Interviewer: The target is a DNA breaking-rejoining protein from Janthinobacterium.

Target sequence: MLHRHLPIRASLLLAALAFGTPAWSADPVHKESVALTANKAAHRVTGKIKGYATAEYTLTGKAGQTLSVKLKTNQSSNYFNIRQAGQDDALFVGSSNGNTFQAKLPADGEYTVQVYLMRNAARRNAVASYTLEMGLRD

Starting nanobody: QVQLVESGGGLVQAGGSLRLSCAASGFGISRRTLAWFRRAPGKEREFVAAINASASLTFYTDSVKGRFTISRDHAKNTVSLQMNSLRPEDTAVYYCATMDLRIREYYWGQGTRVTVSA

Predicted structure:
């Protein structure tokens, strides 16, 4: 009775369905938490996105720490934005500023680095392969 | 709908200064990053400067750092670009812009022309 089948039903299905309501969200989102340690080597990830799909990398920082983010990609319309949790505004819009960010964080909390394709490439179902490098310094 | 209207362009001598202004309106404009781009004759539009909604962060292309200052006034929904130590290579049409994050497209103003004479 206990360990039969409830854990799989409860854990996996709720997490996937609750966050990935795919029919209404329409576009897939890859989500990943990144643990950055201040003043350590940059954290590097590789990834692929197609069309309107996005990849989101969530990290925690403190006010005054310098966050560095750099995107290398094979697709000229591939950029990243940075959002602060609880804010609608983007701290950084890569399509305006380029694929390198380095600035002091304005507040303690969670920040999300969102990797995406601009609309002209997204609607053509373009594929971007990228390397994202993230670092934090005191 | 978003509307962006630039003003303040004109003819100025090298070494001089100009202040551009952009009147911004539309739903959610106070919560958007606002930017300046420019297009020099025969070139593609390029990024110049940006400021986030809270005005806590500003960004500049390397060629204008230390010479240009972006600022915004939330009460007036304006963004300004103070351009100092102007050079002939700063000659361009300057555009105010904001990105709609949902559709991943820019809204552009009509532009204001800046001509820097030697």
């Amino acid at each position: 009775m206990l360990h039969r089948h409830l854990p799989i039903r409860a854990s996996l299905l709720l997490a996937a369905l609750a966050f990935g309501t795919p029919a209404w969200s329409a576009d897939p989102v890859h989500k990943e938490s990144v643990a950055l340690t201040a003043n350590k080597a940059a954290h590097r990830v590789t990834g692929k996105i197609k069309g309107y799909a996005t990849a989101e990398y969530t990290l925690t920082g403190k006010a005054g720490q310098t966050l560095s983010v750099k995107l290398k990609t094979n697709q000229s319309s591939n950029y990243f934005n940075i959002r602060q949790a609880g804010q609608d505004d983007a701290l950084f819009v890569g399509s305006s500023n380029g694929n390198t960010f380095q600035a002091k964080l304005p507040a303690d909390g969670e920040y999300t680095v969102q990797v995406y394709l601009m609309r002209n490439a997204a609607r053509r179902n373009a594929v971007a392969s990228y390397t994202l490098e993230m670092g934090l310094r005191d | 709908q978003v509307q962006l209207v630039e003003s303040g362009g004109g003819l100025v001598q090298a070494g001089g200064s100009l202040r551009l202004s952009c009147a911004a309106s539309g739903f959610g404009i106070s919560r958007r990053t606002l930017a300046w781009f420019r297009r020099a004759p025969g070139k593609e539009r390029e990024f110049v400067a940006a400021i986030n909604a809270s005005a806590s962060l500003t960004f500049y292309t390397d060629s204008v750092k230390g010479r240009f200052t972006i600022s915004r006034d939330h009460a007036k929904n304006t963004v300004s670009l103070q351009m100092n130590s102007l050079r002939p290579e700063d000659t361009a049409v300057y555009y105010c812009a904001t990105m709609d994050l949902r559709i991943r497209e820019y809204y552009w103003g009509q532009g204001t022309r800046v001509t820097v004479s030697a």

Designer: Every structure and every change in binding here is a prediction, not a measurement.

Interviewer: Numbering sequentially along each chain, the first replacement is M99L, in the nanobody's CDR3. What happens?

Designer: The calculation rates it about level with the start, which remains the working design. The start has no reliable placement on the target, so M99 has no contacts to compare. L99 rests against the target's V93 and M118, but that brings no clear advantage.

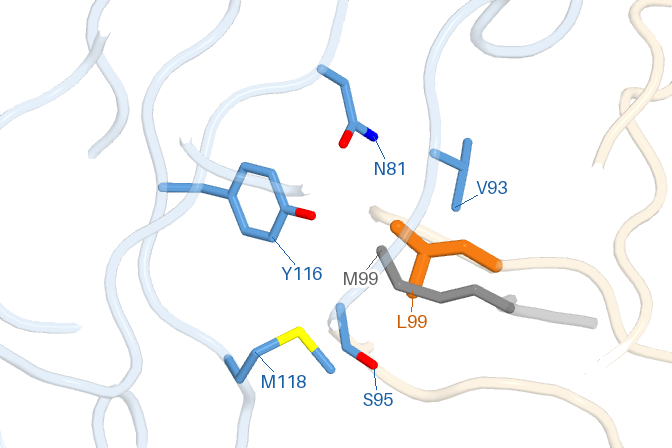
M99L near target N81, V93, S95, Y116 and M118, with the old side chain gray, the new one orange and target residues blue. The close-ups each come from a single predicted structure, whose polar contacts are dashed; the description keeps to bonds found in a majority of the models.

Interviewer: What about M99W at the same position?

Designer: It is disfavored by the calculation. Neither this variant nor the start settles into a dependable pose, so contacts cannot explain the difference.

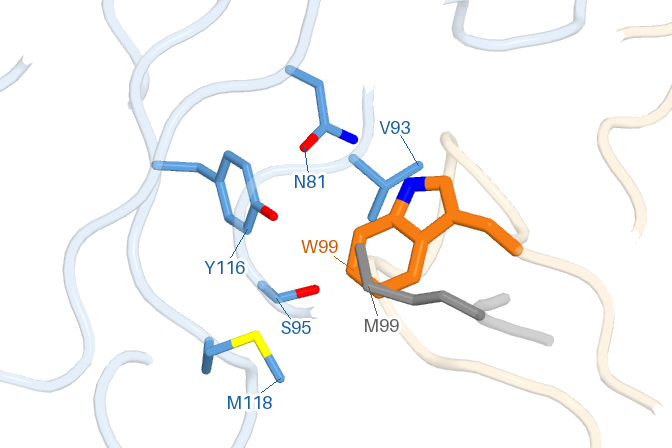
M99W beside target N81, V93, S95, Y116 and M118.

Interviewer: The next round pairs R31E in CDR1 with Y106H in CDR3.

Designer: The modelled interface improves, and both enter the working design. There is now a credible pose, in which H106 lies against target S95 and hydrogen-bonds to S96, both helical residues, while E31 only grazes target D89. Histidine plausibly suits those small polar serines, though this round cannot divide the credit.

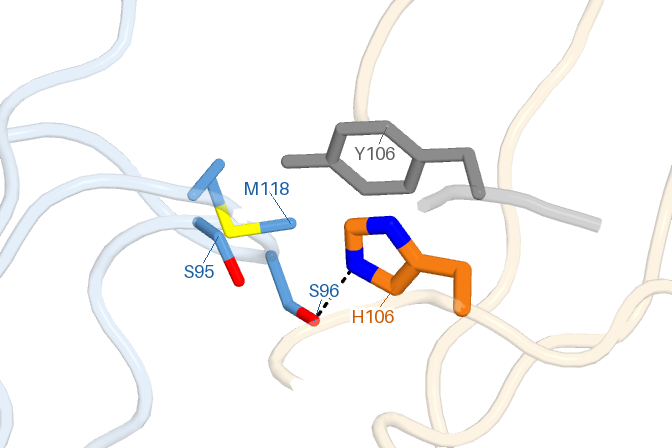
Y106H with target S95, S96 and M118.

Interviewer: And R32L in CDR1 together with R102E in CDR3?

Designer: That pair is far less likely to bind, by the model. Beforehand, R32 only brushes target D89 and R102 has no consistent partner; afterward, the pose is unreliable. Removing two positive charges and adding a negative one may matter, but such sparse contacts leave the cause open.

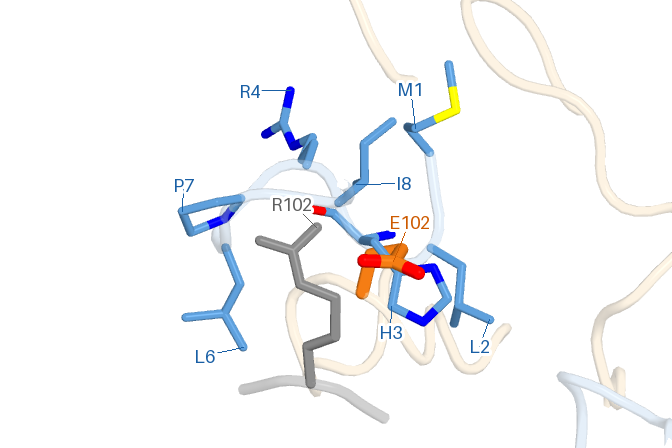
R102E laid onto the earlier design's pose, with target M1, L2, H3, R4, L6, P7 and I8.

Interviewer: What if E31R restores the CDR1 arginine while M99P changes CDR3?

Designer: The calculation favors this, and both are carried forward. Where E31 hardly reaches target D89, R31 leans on it and forms a salt bridge with D88, a natural match for an acidic loop. M99 touches target V93, Y116 and M118, whereas P99 keeps only V93, but the nanobody's R104 gains contact with target R119. Proline may help shape CDR3, although its effect is not separated from the arginine's.

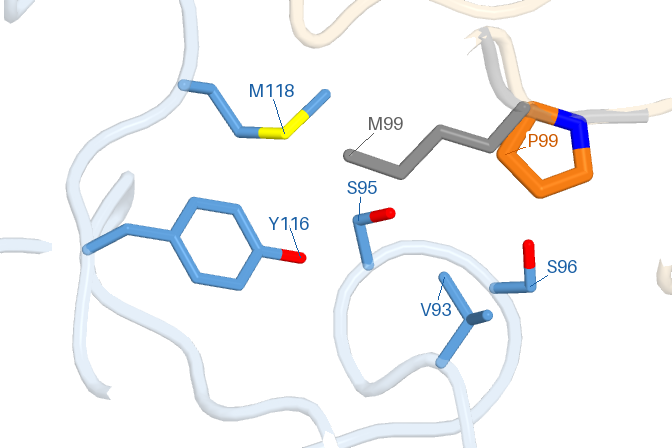
M99P among target V93, S95, S96, Y116 and M118.

Interviewer: Over in CDR2, how does L57W fare?

Designer: The modelled interface deteriorates sharply, so leucine stays. L57 nestles against a hydrophobic patch on the target's strands, made of L91, F101 and A103. With tryptophan there is no trustworthy pose, which suggests its double ring is too bulky there.

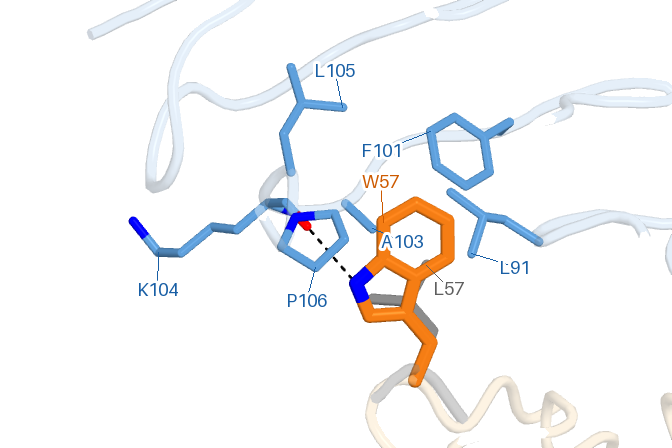
L57W facing target L91, F101, A103, K104, L105 and P106.

Interviewer: What does R104S do in CDR3?

Designer: It is strongly disfavored by the calculation. R104 lies against the target's Y52, Y116, M118 and R119, hydrogen-bonds to the backbone of Y52 and L117, and shares a backbone-to-backbone hydrogen bond with R119. The serine variant cannot be placed reliably. Serine is probably too short to replace arginine's combination of a long packing surface and a hydrogen-bonding tip.

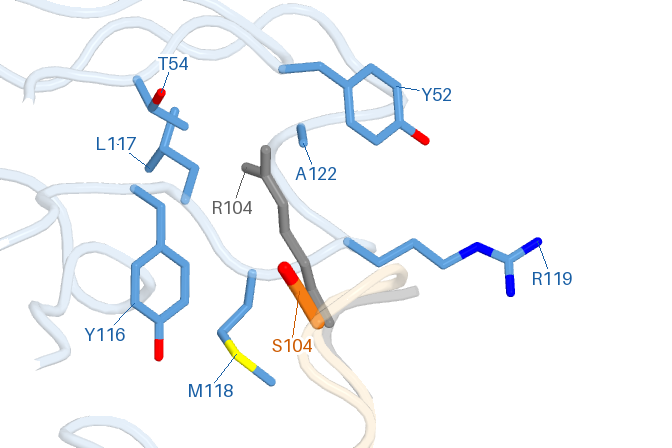
R104S with target Y52, T54, Y116, L117, M118, R119 and A122.

Interviewer: Suppose R104M comes with A35L in CDR1.

Designer: By the model, binding becomes much less likely. In the working design A35 just skims target S96 and R104 holds its network; the variant has no convincing pose. Methionine is long but cannot donate arginine's side-chain hydrogen bonds, and leucine might crowd S96. Either could be responsible.

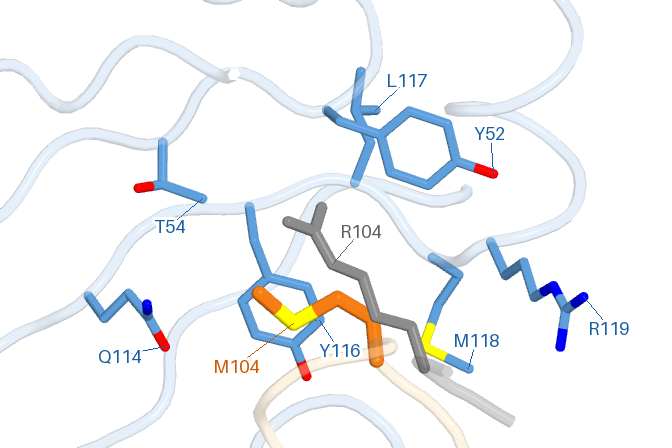
R104M near target Y52, T54, Q114, Y116, L117, M118 and R119.

Interviewer: And two CDR3 replacements, R104Y and H106A?

Designer: The calculation disfavors them heavily. They alter both R104's network and H106's contacts with target S95 and S96, and no dependable pose remains. Alanine has no side-chain group for hydrogen bonding, and tyrosine differs from arginine in shape and charge, so both may contribute.

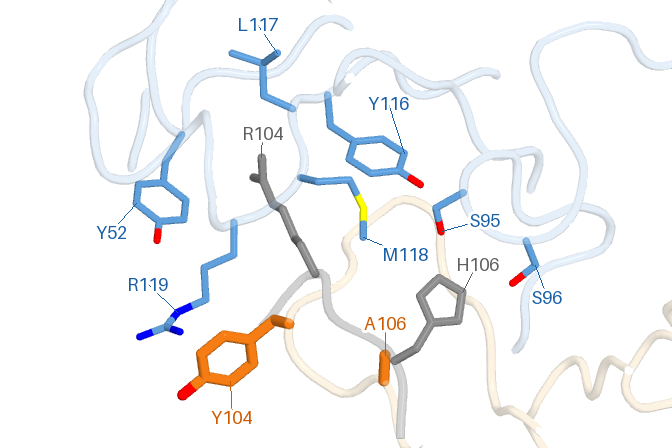
R104Y and H106A laid onto the earlier design's pose, with target Y52, S95, S96, Y116, L117, M118 and R119.

Interviewer: H106Y alone returns that position to its starting residue. What is the result?

Designer: The modelled interface deteriorates, and histidine is retained. H106 touches target S95 and hydrogen-bonds to S96. Y106 touches both serines, but its hydrogen bond goes to the backbone of S96. This round isolates a preference for histidine in the present design, perhaps because the smaller ring meets the serines at a better angle.

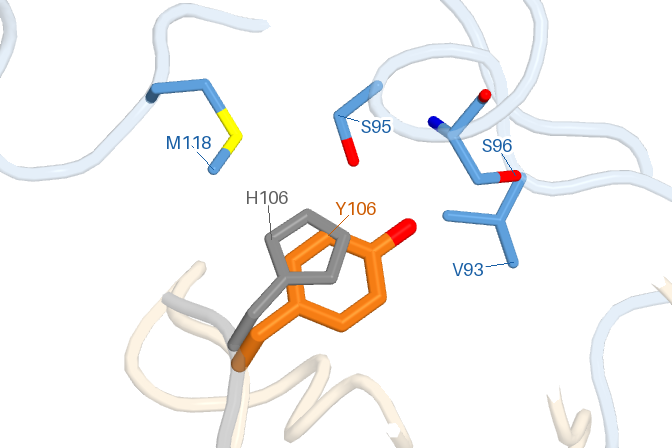
H106Y beside target V93, S95, S96 and M118.

Interviewer: Staying in CDR3, what comes of L101E?

Designer: It is more likely to bind, by the model, and joins the working design. L101 rests on target V93. Glutamate trades that for a hydrogen bond to N81 and a salt bridge with R83, both on a target strand. The nanobody's H106 also gains a hydrogen bond to the backbone of target S95. Pairing with the polar residues beside V93 appears to be worth more here than the hydrophobic contact.

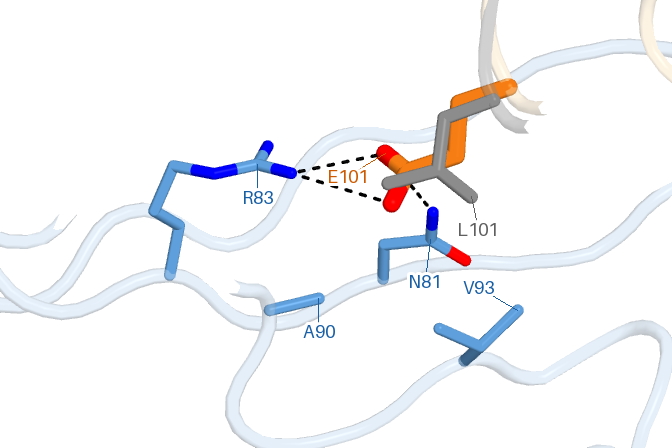
L101E with target N81, R83, A90 and V93.

Interviewer: How about T33S in CDR1?

Designer: It is disfavored by the calculation, by a wide margin. T33 sits against target V93, whereas S33 makes only glancing contact with V93 and S96. The nanobody's R31 also stops packing against target D89. Serine lacks just one methyl group, so that methyl seems both to meet the valine and to help position CDR1.

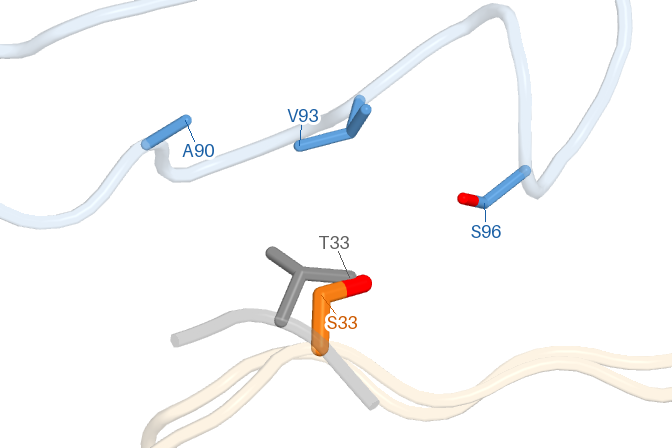
T33S near target A90, V93 and S96.

Interviewer: The next round combines N52V in CDR2 with R104W.

Designer: The modelled interface deteriorates greatly. N52's hydrogen bond to the backbone of target L91 gives way to simple packing by valine. W104 covers target Y52, T54, Y116 and M118 and keeps the backbone bond with R119, but the hydrogen bonds to Y52 and L117 disappear. The nanobody's R31 and A53 also lose their hold on target D89, including R31's salt bridge. Packing apparently cannot make up for the lost polar contacts, though neither replacement can be blamed alone.

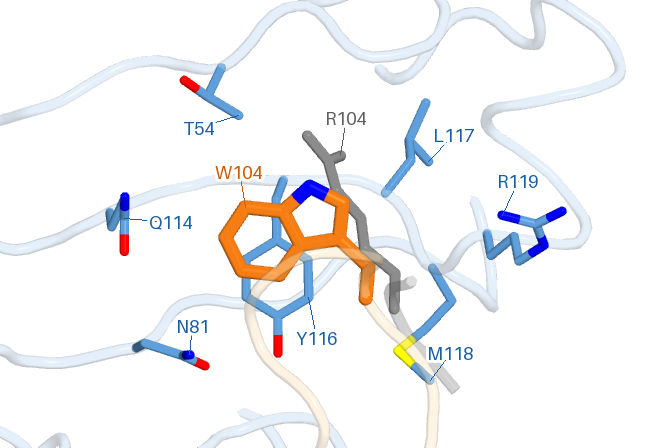
R104W among target T54, N81, Q114, Y116, L117, M118 and R119.

Interviewer: What about F59G in CDR2 alongside R104Y?

Designer: The model makes that far less likely to bind. F59 normally lies against target F92, N97 and F101, and glycine leaves no side chain to do so. With R104's network altered too, the pose becomes uncertain. Both tyrosine variants at 104 carry a second replacement, so tyrosine's own cost is unknown.

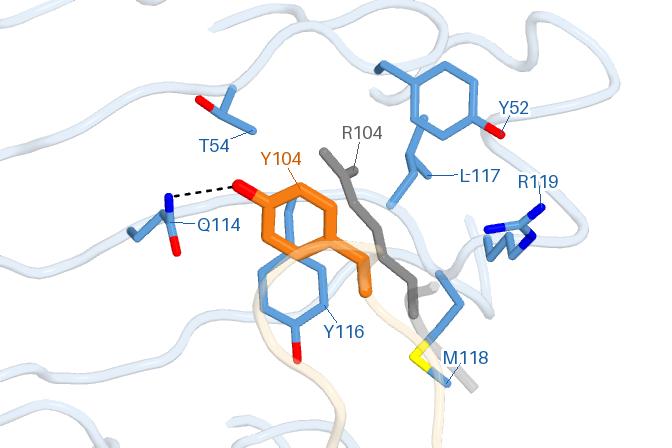
R104Y facing target Y52, T54, Q114, Y116, L117, M118 and R119.

Interviewer: And F59W by itself?

Designer: The calculation disfavors it, so phenylalanine stays. Both rings meet the same target residues, F92, N97 and F101, so the contacts do not explain the drop. The larger ring may simply fit less comfortably.

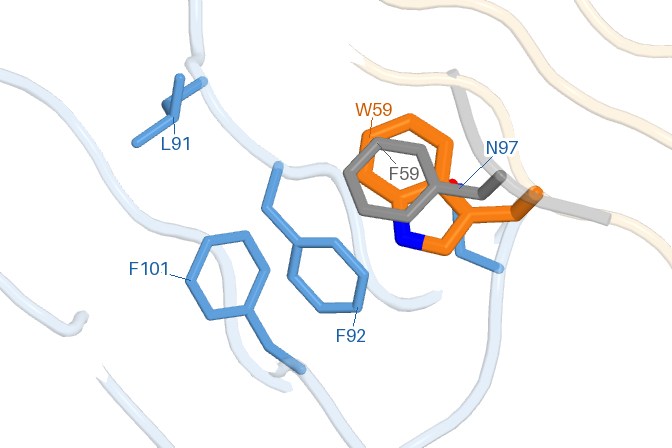
F59W with target L91, F92, N97 and F101.

Interviewer: Back in CDR1, what does A35D do?

Designer: The modelled interface improves, and D35 becomes part of the working design. Alanine scarcely reaches target S96, while aspartate hydrogen-bonds to it. A short carboxylate is a good acceptor for a serine, and that gain seems to outweigh the loss of the bond between the nanobody's N52 and the backbone of target L91.

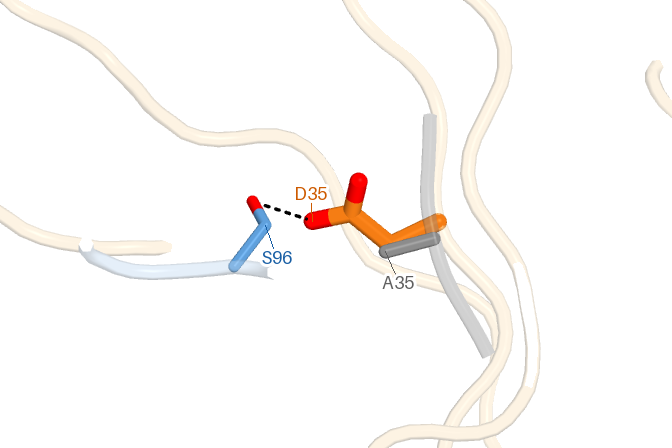
A35D beside target S96.

Interviewer: What happens with R31K in CDR1 and F59L in CDR2?

Designer: Together they are strongly disfavored by the calculation. R31 forms salt bridges with target D88 and D89, but K31 keeps only D88. L59 retains target F92 while losing phenylalanine's contacts with N97 and F101, and the nanobody's L57 loses target A103. There are gains, a backbone hydrogen bond from A53 to target D89 and contact between S56 and target P106, but evidently not enough. Each replacement preserves charge or hydrophobicity yet reaches less of the target, and either could account for the decline.

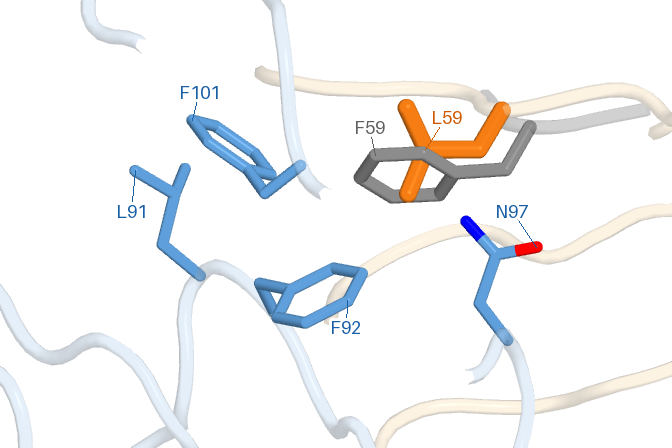
F59L near target L91, F92, N97 and F101.

Interviewer: Which design comes out best overall?

Designer: The one carrying A35D, M99P, L101E and Y106H, with position 31 back at its original arginine. By the model it is far more likely to bind than the start, and its interface is predicted with confidence.

Final sequence: QVQLVESGGGLVQAGGSLRLSCAASGFGISRRTLDWFRRAPGKEREFVAAINASASLTFYTDSVKGRFTISRDHAKNTVSLQMNSLRPEDTAVYYCATPDERIREHYWGQGTRVTVSA

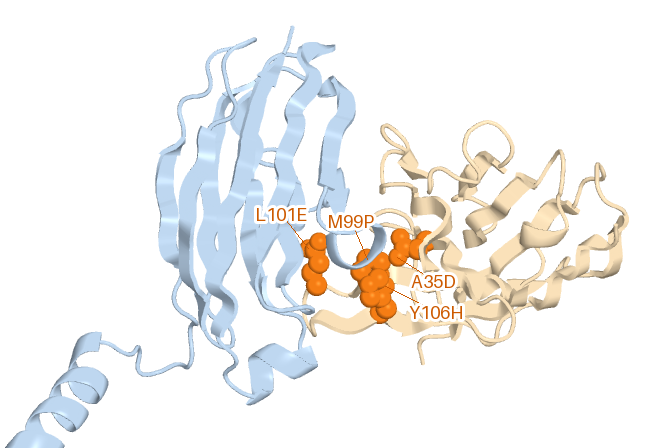
The whole final complex, with the target pale blue, the nanobody pale orange and side chains that differ from the start as orange spheres.

Interviewer: So what does this target want from a binder?

Designer: The predictions favor hydrophobic packing combined with well-matched polar contacts. On the target's strands, the nanobody's L57 and F59 cover L91, F92, F101 and A103, while T33 and P99 meet V93. At the target's S95 to N97 helix, they favor aspartate at 35 and histidine at 106, with framework residues F37 and F47 packing alongside.

The favored charges are complementary: R31 faces target D88 and D89, E101 faces R83, and E105, which no round varies, faces R119. Arginine at 104 supplies both packing and hydrogen bonds to the target's backbone around Y52 and L117. Every variant lacking it fares far worse in the calculation, although only serine is tested alone.

The predictions argue against tryptophan at 57, 59 or 99, trimming T33 to serine and returning 106 to tyrosine. With less certainty, because those replacements come in pairs, they also argue against shrinking F59, putting lysine at 31, or exchanging R32 and R102 for leucine and glutamate.